User: The target is a bacterial ABM domain-containing protein, and the starting design is an 85-residue minibinder.

Target: MFVVLYRWSLIHGAEESFVSAWQEVTKYFLDNFDSLGSRLHKGDDGIWYAYAQWKSAEQRNFAAENSPDLEDVFKQMRNATKERYSEIVLDIHSDLLKRGNLD

Starting design: SQEYREAKQRVLAYIGEVNRLVLKLNKIAKQKGNKRAARRYRAVLKRLTDLYIRAARSMTLQEYYDALAYLDGLNAEHQAALRAQ

Backbone model:
Amino acid sequence: MFVVLYRWSLIHGAEESFVSAWQEVTKYFLDNFDSLGSRLHKGDDGIWYAYAQWKSAEQRNFAAENSPDLEDVFKQMRNATKERYSEIVLDIHSDLLKRGNLD
Amino acid sequence: SQEYREAKQRVLAYIGEVNRLVLKLNKIAKQKGNKRAARRYRAVLKRLTDLYIRAARSMTLQEYYDALAYLDGLNAEHQAALRAQ
């Protein structure tokens, strides 16, 4: 299990563009690289956070390095980003989250 | 050994090459609405991801050579599929 927290500050007014591109990248990784998924968060500090899970760091690196179809989408994310902070690798020490209900 | 490191590097690079080829075919299948082909290509992509994880961690030298032979077959199959588009 590889768990990573991505962090960005966005260009003012570019939030919708960023979210759209982020969704496309995340769906692409789910569909084509068997990723374990991700959740995007807008922090109350103005920073945007994505919690992501992968089977391994090698899988994440492979997906990131072998997705030529995403070149324009990655550019859209970069163009919406003011600053991308260093990623934080997390180790799941305890997991007590409830599974989501279908309602 | 040098032979081991070279075999590993060659396998990892070749998986990437074949993966990009299959990604192209999957994109074409999706654009044409061919759900059956898209499902088959997604299964191949999953196998390539699993192979990459194993190869990046560790294999024996013989397993790396077996992976190269497997990738040769997979590459030939999907190159032919791309030409048929």
């Amino acid at each position: 299990m590889f768990v990573v927290l991505y962090r960005w500050s966005l260009i003012h007014g570019a939030e919708e563009s960023f979210v759209s591109a982020w969704q496309e990248v995340t769906k692409y990784f789910l569909d084509n690289f068997d990723s374990l998924g991700s959740r995007l968060h807008k922090g109350d500090d103005g920073i945007w956070y994505a919690y992501a899970q992968w089977k391994s760091a090698e899988q994440r690196n492979f997906a990131a390095e072998n997705s030529p179809d995403l070149e324009d989408v990655f550019k859209q994310m970069r163009n919406a980003t003011k600053e991308r902070y260093s990623e934080i690798v997390l180790d799941i020490h305890s997991d007590l989250l409830k599974r989501g209900n279908l309602d | 050994s040098q032979e081991y490191r070279e075999a590993k590097q060659r396998v990892l690079a070749y998986i990437g090459e074949v993966n990009r080829l299959v990604l192209k075919l999957n994109k074409i299948a999706k654009q044409k609405g061919n759900k059956r082909a898209a499902r088959r290509y997604r299964a191949v992509l999953k196998r390539l991801t699993d192979l990459y994880i194993r190869a990046a961690r560790s294999m024996t030298l013989q397993e790396y050579y077996d992976a190269l032979a497997y990738l040769d077959g997979l590459n030939a199959e999907h190159q032919a599929a791309l030409r048929a588009q």

How does the binder sit?

Reply: Its first two helices lie against the target. Binder Ile15, Asn19 and Tyr52 gather around target Phe62, while Leu23, Asn26 and Leu45 meet target Asn32. Salt bridges link binder Lys27, Lys46 and Asp50 to target Asp69, Asp34 and Lys55, respectively. Every structure and binding outcome here is computed, and none is measured. Each candidate is compared with the baseline, the best design so far.

User: Binder Lys27 pairs with target Asp69. Should p.Lys27Tyr go into affinity maturation?

Reply: It's optional; predicted binding seems unaffected, and the baseline stays. Tyrosine finds no steady partner, suggesting this salt bridge contributes little.

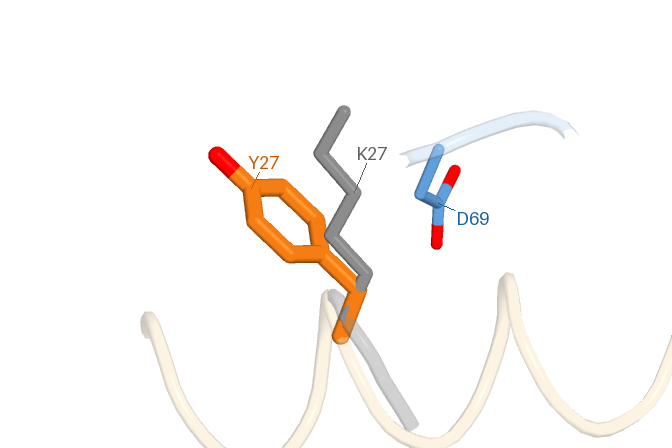
Close-up of p.Lys27Tyr by target Asp69, with the old side chain gray, the new one orange and target residues blue. Only one of the repeated predictions is pictured each time, with dashes for its possible hydrogen bonds; the text follows the consensus of the predictions, so the two can differ.

User: Leu23 rests on target Asn32 and Phe33, and Leu45 on Asn32. What's the outcome of p.Leu23Asn with p.Leu45Trp?

Reply: A reduction in predicted binding, so neither is kept. The candidate has no reliable placement. Lost hydrophobic contact or tryptophan's bulk could be responsible.

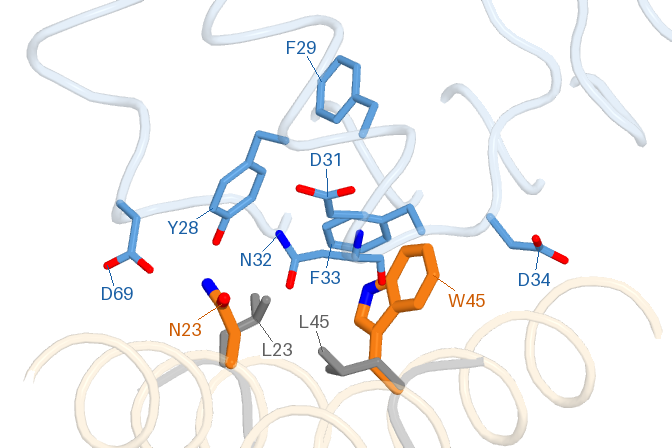
Mutations p.Leu23Asn and p.Leu45Trp, overlaid on the baseline pose near target Asn32 and Phe33.

User: Asn19 and Tyr52 both touch target Phe62, and Tyr52 also meets Glu58. Good or bad for binding: p.Asn19Glu with p.Tyr52Gln?

Reply: Very bad, by prediction, and both are dropped. No dependable binding mode emerges. Adding charge and removing a ring probably both suit Phe62 poorly.

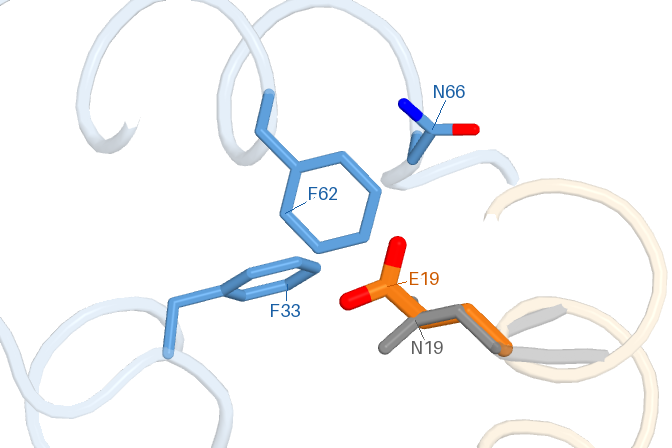
Mutation p.Asn19Glu, overlaid on the baseline pose near target Phe33, Phe62 and Asn66.

User: Ile15 contacts target Phe62, and Asn26 hydrogen-bonds to target Asn32. Does p.Ile15Tyr with p.Asn26Tyr weaken or strengthen binding?

Reply: It greatly weakens predicted binding; the baseline stands. The docking becomes uncertain, perhaps because one or both rings don't fit.

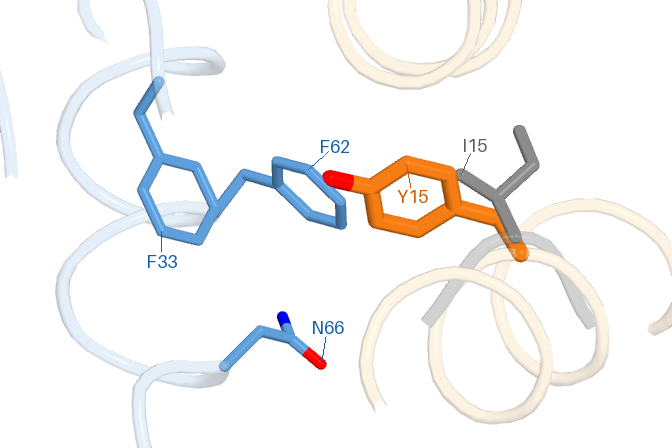
Mutation p.Ile15Tyr, overlaid on the baseline pose near target Phe33, Phe62 and Asn66.

User: Asn19 lies against target Phe62, and Leu45 against target Asn32. Is p.Asn19Ala with p.Leu45Met harmful or helpful?

Reply: Very helpful in the prediction, and this becomes the baseline. Ala19 still touches Phe62, and Met45 now lies on target Phe33, though binder Lys46 stops packing against target Asp34. Nonpolar side chains plausibly suit both rings, but the credit can't be divided.

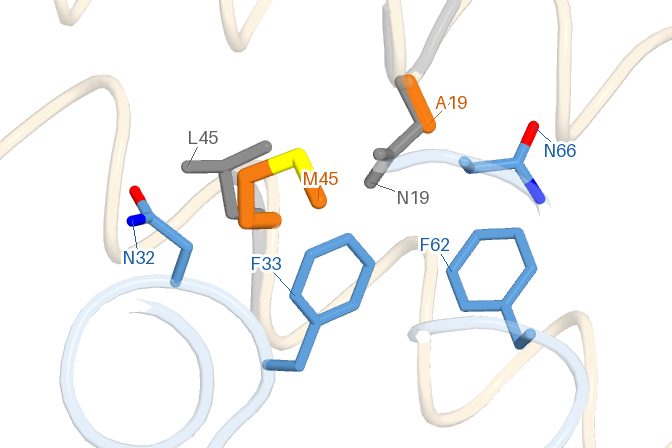
Mutations p.Asn19Ala and p.Leu45Met among target Asn32, Phe33 and Phe62.

User: Asn26 bonds to target Asn32, and Thr49 touches target Gln59 and Phe62. Does p.Asn26Thr with p.Thr49Tyr lose or gain affinity?

Reply: It loses much predicted affinity and is set aside. Thr26 only grazes Asn32. Tyr49 meets target Phe33, Asp34 and Phe62, hydrogen-bonding to Asp34, but binder Lys27, Tyr52 and Ile53 each lose a contact. The ring may wedge the surfaces apart.

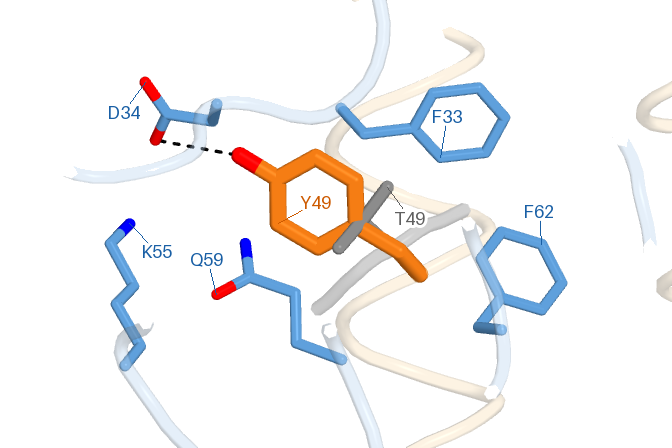
Mutation p.Thr49Tyr among target Phe33, Asp34, Gln59 and Phe62.

User: Arg42 brushes target Asp31, and Arg57 forms a salt bridge with target Glu58. Should p.Arg42Gln with p.Arg57Gln go forward?

Reply: Yes; the pair seems to boost predicted binding and joins the baseline. Gln42 lightly touches target Asp31 and Asn32, and Gln57 skims target Ser56 and Glu58. Binder Asp50 also nears the like-charged target Asp34. These contacts don't explain the gain.

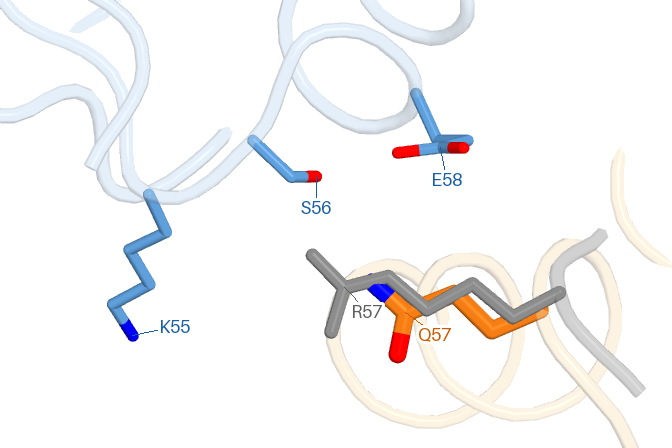
Mutation p.Arg57Gln beside target Lys55, Ser56 and Glu58.

User: Met45 sits on target Phe33, and Thr49 on target Gln59 and Phe62. What comes of p.Met45Tyr with p.Thr49Leu?

Reply: A large predicted reduction, so neither stays. The binder has no convincing position, possibly because the larger side chains crowd this region.

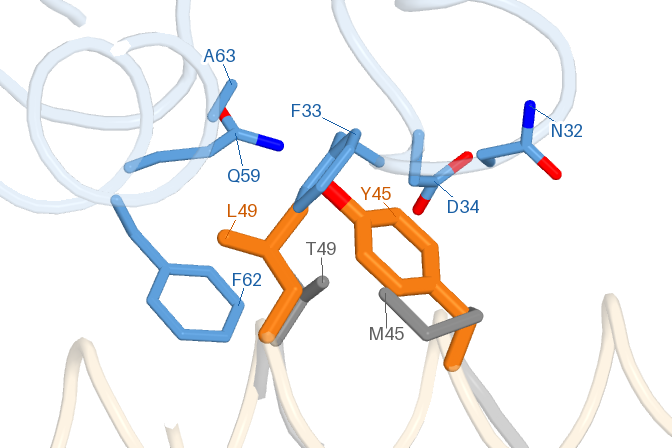
Mutations p.Met45Tyr and p.Thr49Leu, overlaid on the baseline pose near target Phe33, Gln59 and Phe62.

User: Asn26 hydrogen-bonds to target Asn32. Good or bad: p.Asn26Val?

Reply: Good, according to the prediction, and it enters the baseline. Valine makes only glancing contact with Asn32, which now hydrogen-bonds to binder Gln42. Valine may leave room for a better partner, although the earlier threonine and tyrosine candidates, each carrying a second mutation, can't confirm this.

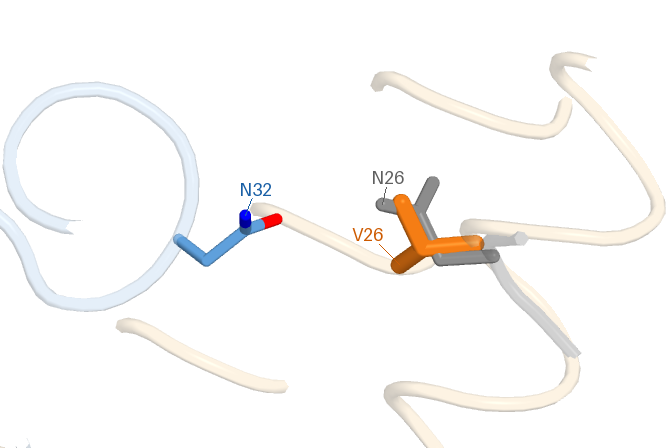
Mutation p.Asn26Val beside target Asn32.

User: Thr49 touches target Gln59 and Phe62, and Ile53 lies on target Lys55 and Gln59. Does p.Thr49Tyr with p.Ile53Asp weaken or strengthen binding?

Reply: It sharply weakens modelled binding and is discarded. Tyr49 adds contacts with target Phe33 and Asp34. Asp53 hydrogen-bonds to target Ser56 but sits near negative Glu58. Binder Asp50 trades its salt bridge to target Lys55 for a hydrogen bond to Gln59. Crowding and repulsion may both contribute.

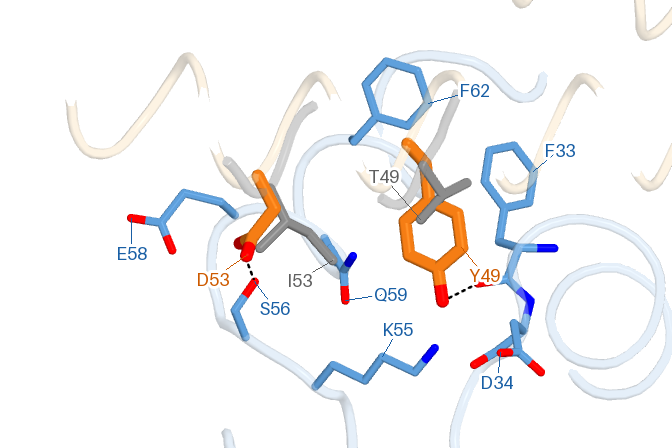
Mutations p.Thr49Tyr and p.Ile53Asp among target Phe33, Asp34, Ser56, Glu58 and Phe62.

User: Ile15 leans on target Phe62. Is p.Ile15Phe harmful or helpful?

Reply: Neither; it's predicted to be roughly neutral and isn't adopted. Phenylalanine keeps the contact. A ring apparently fits here, so the earlier double-tyrosine loss may reflect the hydroxyl or position 26.

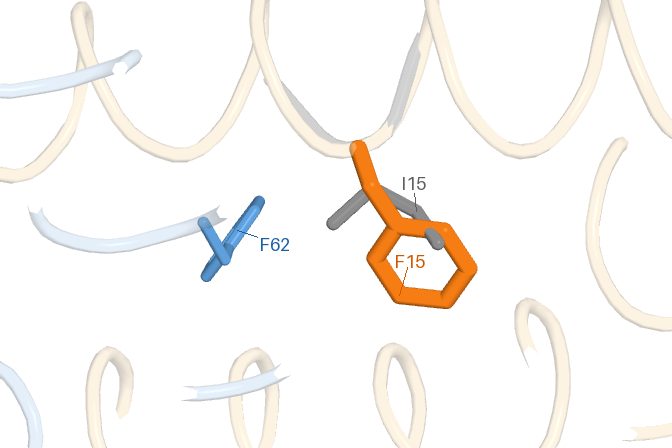
Mutation p.Ile15Phe beside target Phe62.

User: Asp50 pairs with target Lys55 near Asp34, and Tyr52 covers target Glu58 and Phe62. Does p.Asp50Glu with p.Tyr52Gly lose or gain affinity?

Reply: Predicted affinity falls steeply, so the baseline holds. Neither new residue keeps a steady contact, and binder Thr49 and Ile53 lose target Gln59 and Lys55, respectively. Glycine removes the ring and may loosen the helix, though its share is unknown.

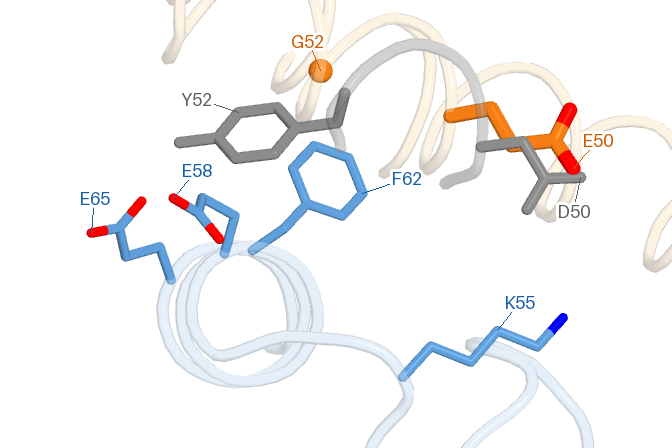
Mutations p.Asp50Glu and p.Tyr52Gly near target Lys55, Glu58 and Phe62.

User: Gly16 grazes target Phe62 and Asn66, while Lys46 pairs with target Asp34 near Lys55. Should p.Gly16His with p.Lys46Asn go forward?

Reply: No; the pair seems to undermine predicted binding badly. No trustworthy arrangement appears. Histidine may lack room, and asparagine cannot form the salt bridge.

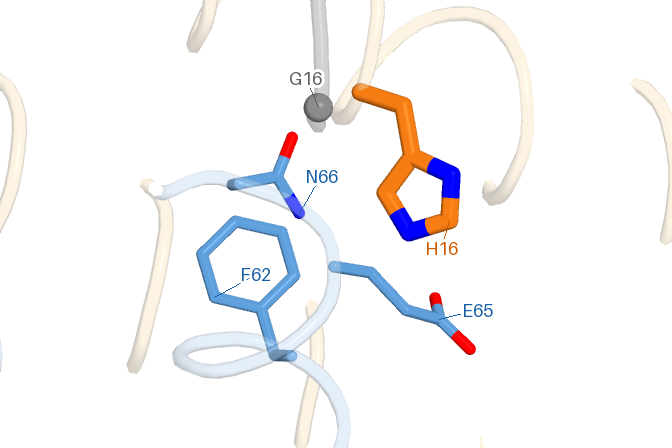
Mutation p.Gly16His near target Phe62, Glu65 and Asn66.

User: Gln42 touches target Asp31 and hydrogen-bonds to Asn32. What's the outcome of p.Gln42Met?

Reply: A reduction in computed binding, so glutamine stays. Methionine keeps the Asp31 contact but loses the hydrogen bond. As the only mutation, it suggests that the amide matters.

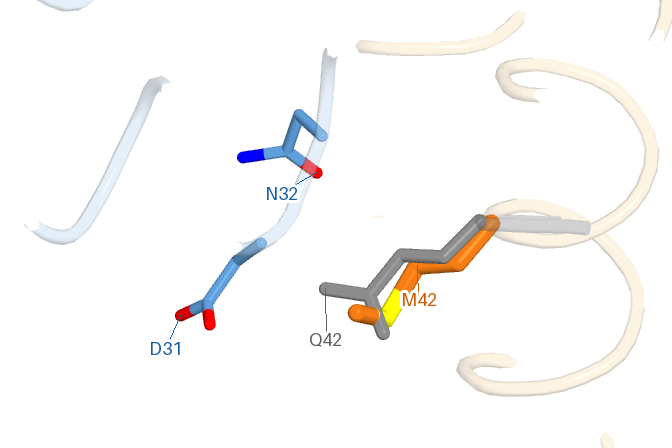
Mutation p.Gln42Met beside target Asp31 and Asn32.

User: Gln42 has those same contacts, and Ile53 rests on target Lys55 and Gln59. Good or bad: p.Gln42Lys with p.Ile53Leu?

Reply: Very bad in the prediction; neither is retained. Lys42 only brushes target Asp31 and Asn32, Leu53 keeps isoleucine's partners, and binder Lys46 packs less against target Asp34. The lost hydrogen bond may contribute, but leucine's shape could too.

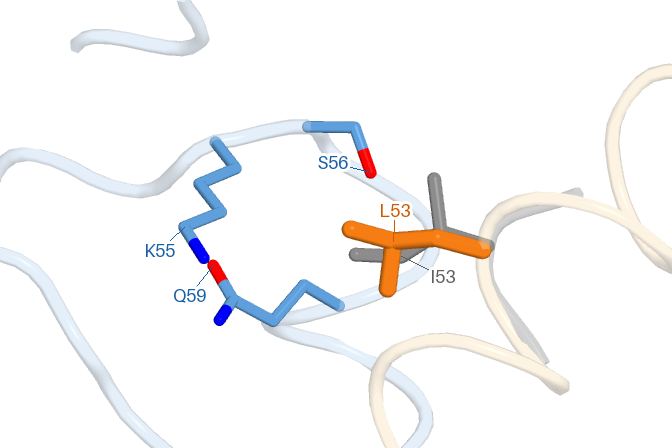
Mutation p.Ile53Leu beside target Lys55, Ser56 and Gln59.

User: Met45 contacts target Phe33, and Ile53 target Lys55 and Gln59. Does p.Met45Trp with p.Ile53His weaken or strengthen binding?

Reply: It weakens predicted binding greatly and is dropped. The placement is unreliable, as with the earlier rings at 45. That hints at limited space, though each came with another mutation.

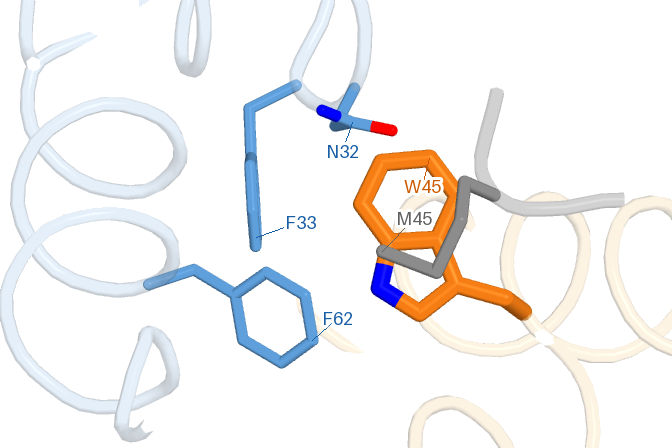
Mutation p.Met45Trp near target Asn32, Phe33 and Phe62.

User: Leu23 nestles against target Tyr28, Asn32 and Phe33, and Lys46 pairs with target Asp34. Is p.Leu23Asp with p.Lys46Tyr harmful or helpful?

Reply: Very harmful, as modelled; the baseline is unchanged. No credible docking results. Burying a charge beside aromatic rings is probably costly, and tyrosine forfeits the salt bridge.

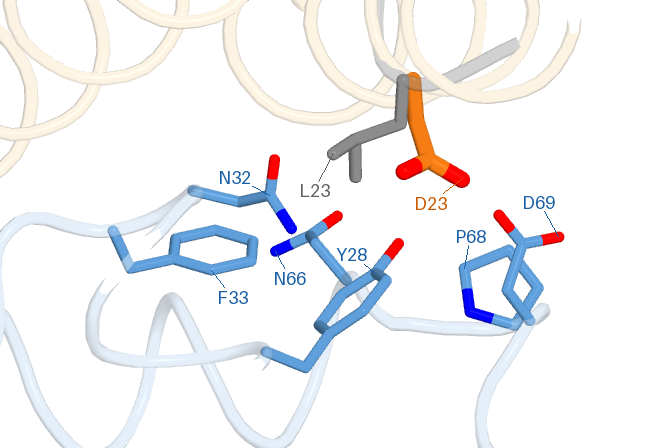
Mutation p.Leu23Asp, overlaid on the baseline pose near target Tyr28, Asn32 and Phe33.

User: Ile15 touches target Phe62, while Arg20 hydrogen-bonds to target Asn66 and lies on Pro68. Does p.Ile15Leu with p.Arg20His lose or gain affinity?

Reply: Neither gain nor loss is predicted, so the baseline remains. Leu15 keeps Phe62, and His20 keeps both the hydrogen bond and Pro68 while packing against Asn66. Preserved contacts probably explain the tie.

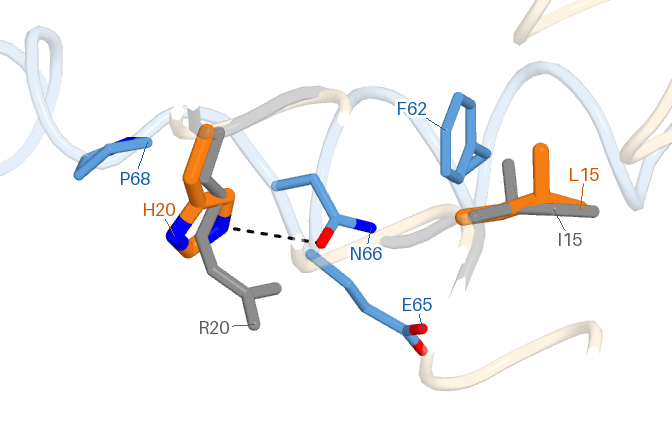
Mutations p.Ile15Leu and p.Arg20His near target Phe62, Asn66 and Pro68.

User: Leu23 meets target Tyr28, Asn32 and Phe33, and Gln57 skims target Ser56 and Glu58. Should p.Leu23Asn with p.Gln57Lys go forward?

Reply: No; predicted binding drops heavily. Asn23 swaps its packing for a hydrogen bond to Tyr28, Lys57 only grazes Glu58, and binder Lys27 loses target Asp69. A polar bond seems a poor substitute for leucine's packing, though the lysine may share the blame.

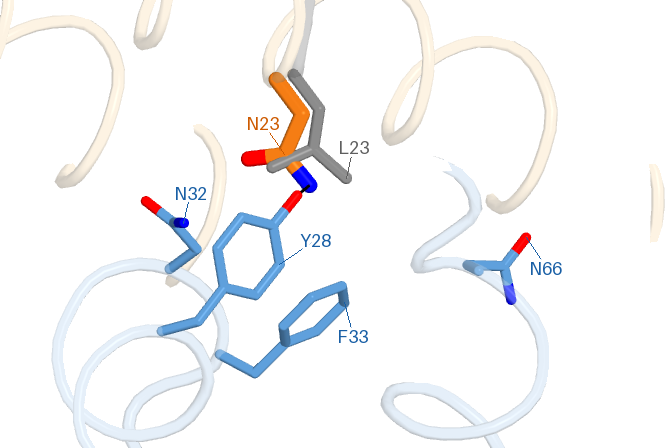
Mutation p.Leu23Asn among target Tyr28, Asn32 and Phe33.

User: Which design is best overall?

Reply: The one carrying p.Asn19Ala, p.Asn26Val, p.Arg42Gln, p.Leu45Met and p.Arg57Gln. Its interface is confidently modelled, and its predicted binding is far better than the start's.

Final design: SQEYREAKQRVLAYIGEVARLVLKLVKIAKQKGNKRAARRYQAVMKRLTDLYIRAAQSMTLQEYYDALAYLDGLNAEHQAALRAQ

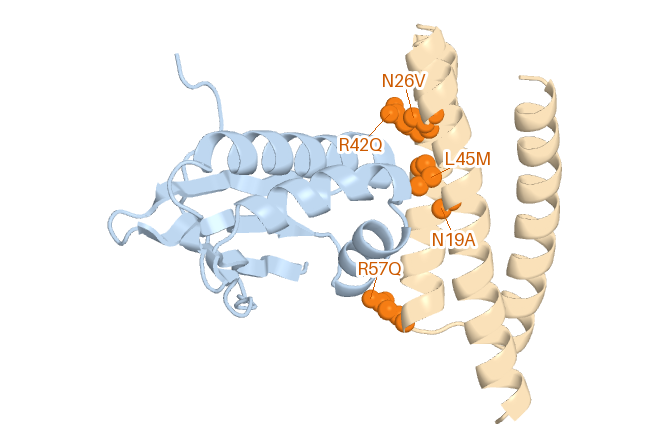
The final complex, with the target pale blue, the binder pale orange and side chains differing from the start as orange spheres.

User: What does this target want from a binder?

Reply: The predictions favor nonpolar cover for its aromatic residues: binder Ala19, Tyr52 and a hydrophobic residue at 15 around target Phe62, with Leu23 and Met45 on target Phe33. At the polar edge, they favor Gln42 hydrogen-bonding to target Asn32, with valine at 26.

The best design also keeps binder Thr49 and Ile53 against target Gln59, and salt bridges from binder Lys46 and Asp50 to target Asp34 and Lys55. Positions 15, 20 and 27 appear more forgiving.

The predictions disfavor polar residues at 23, rings at 45, bulk at 49 and removal of the ring at 52. Those warnings all come from paired mutations, so they are less certain than the preferences at 26 and 42.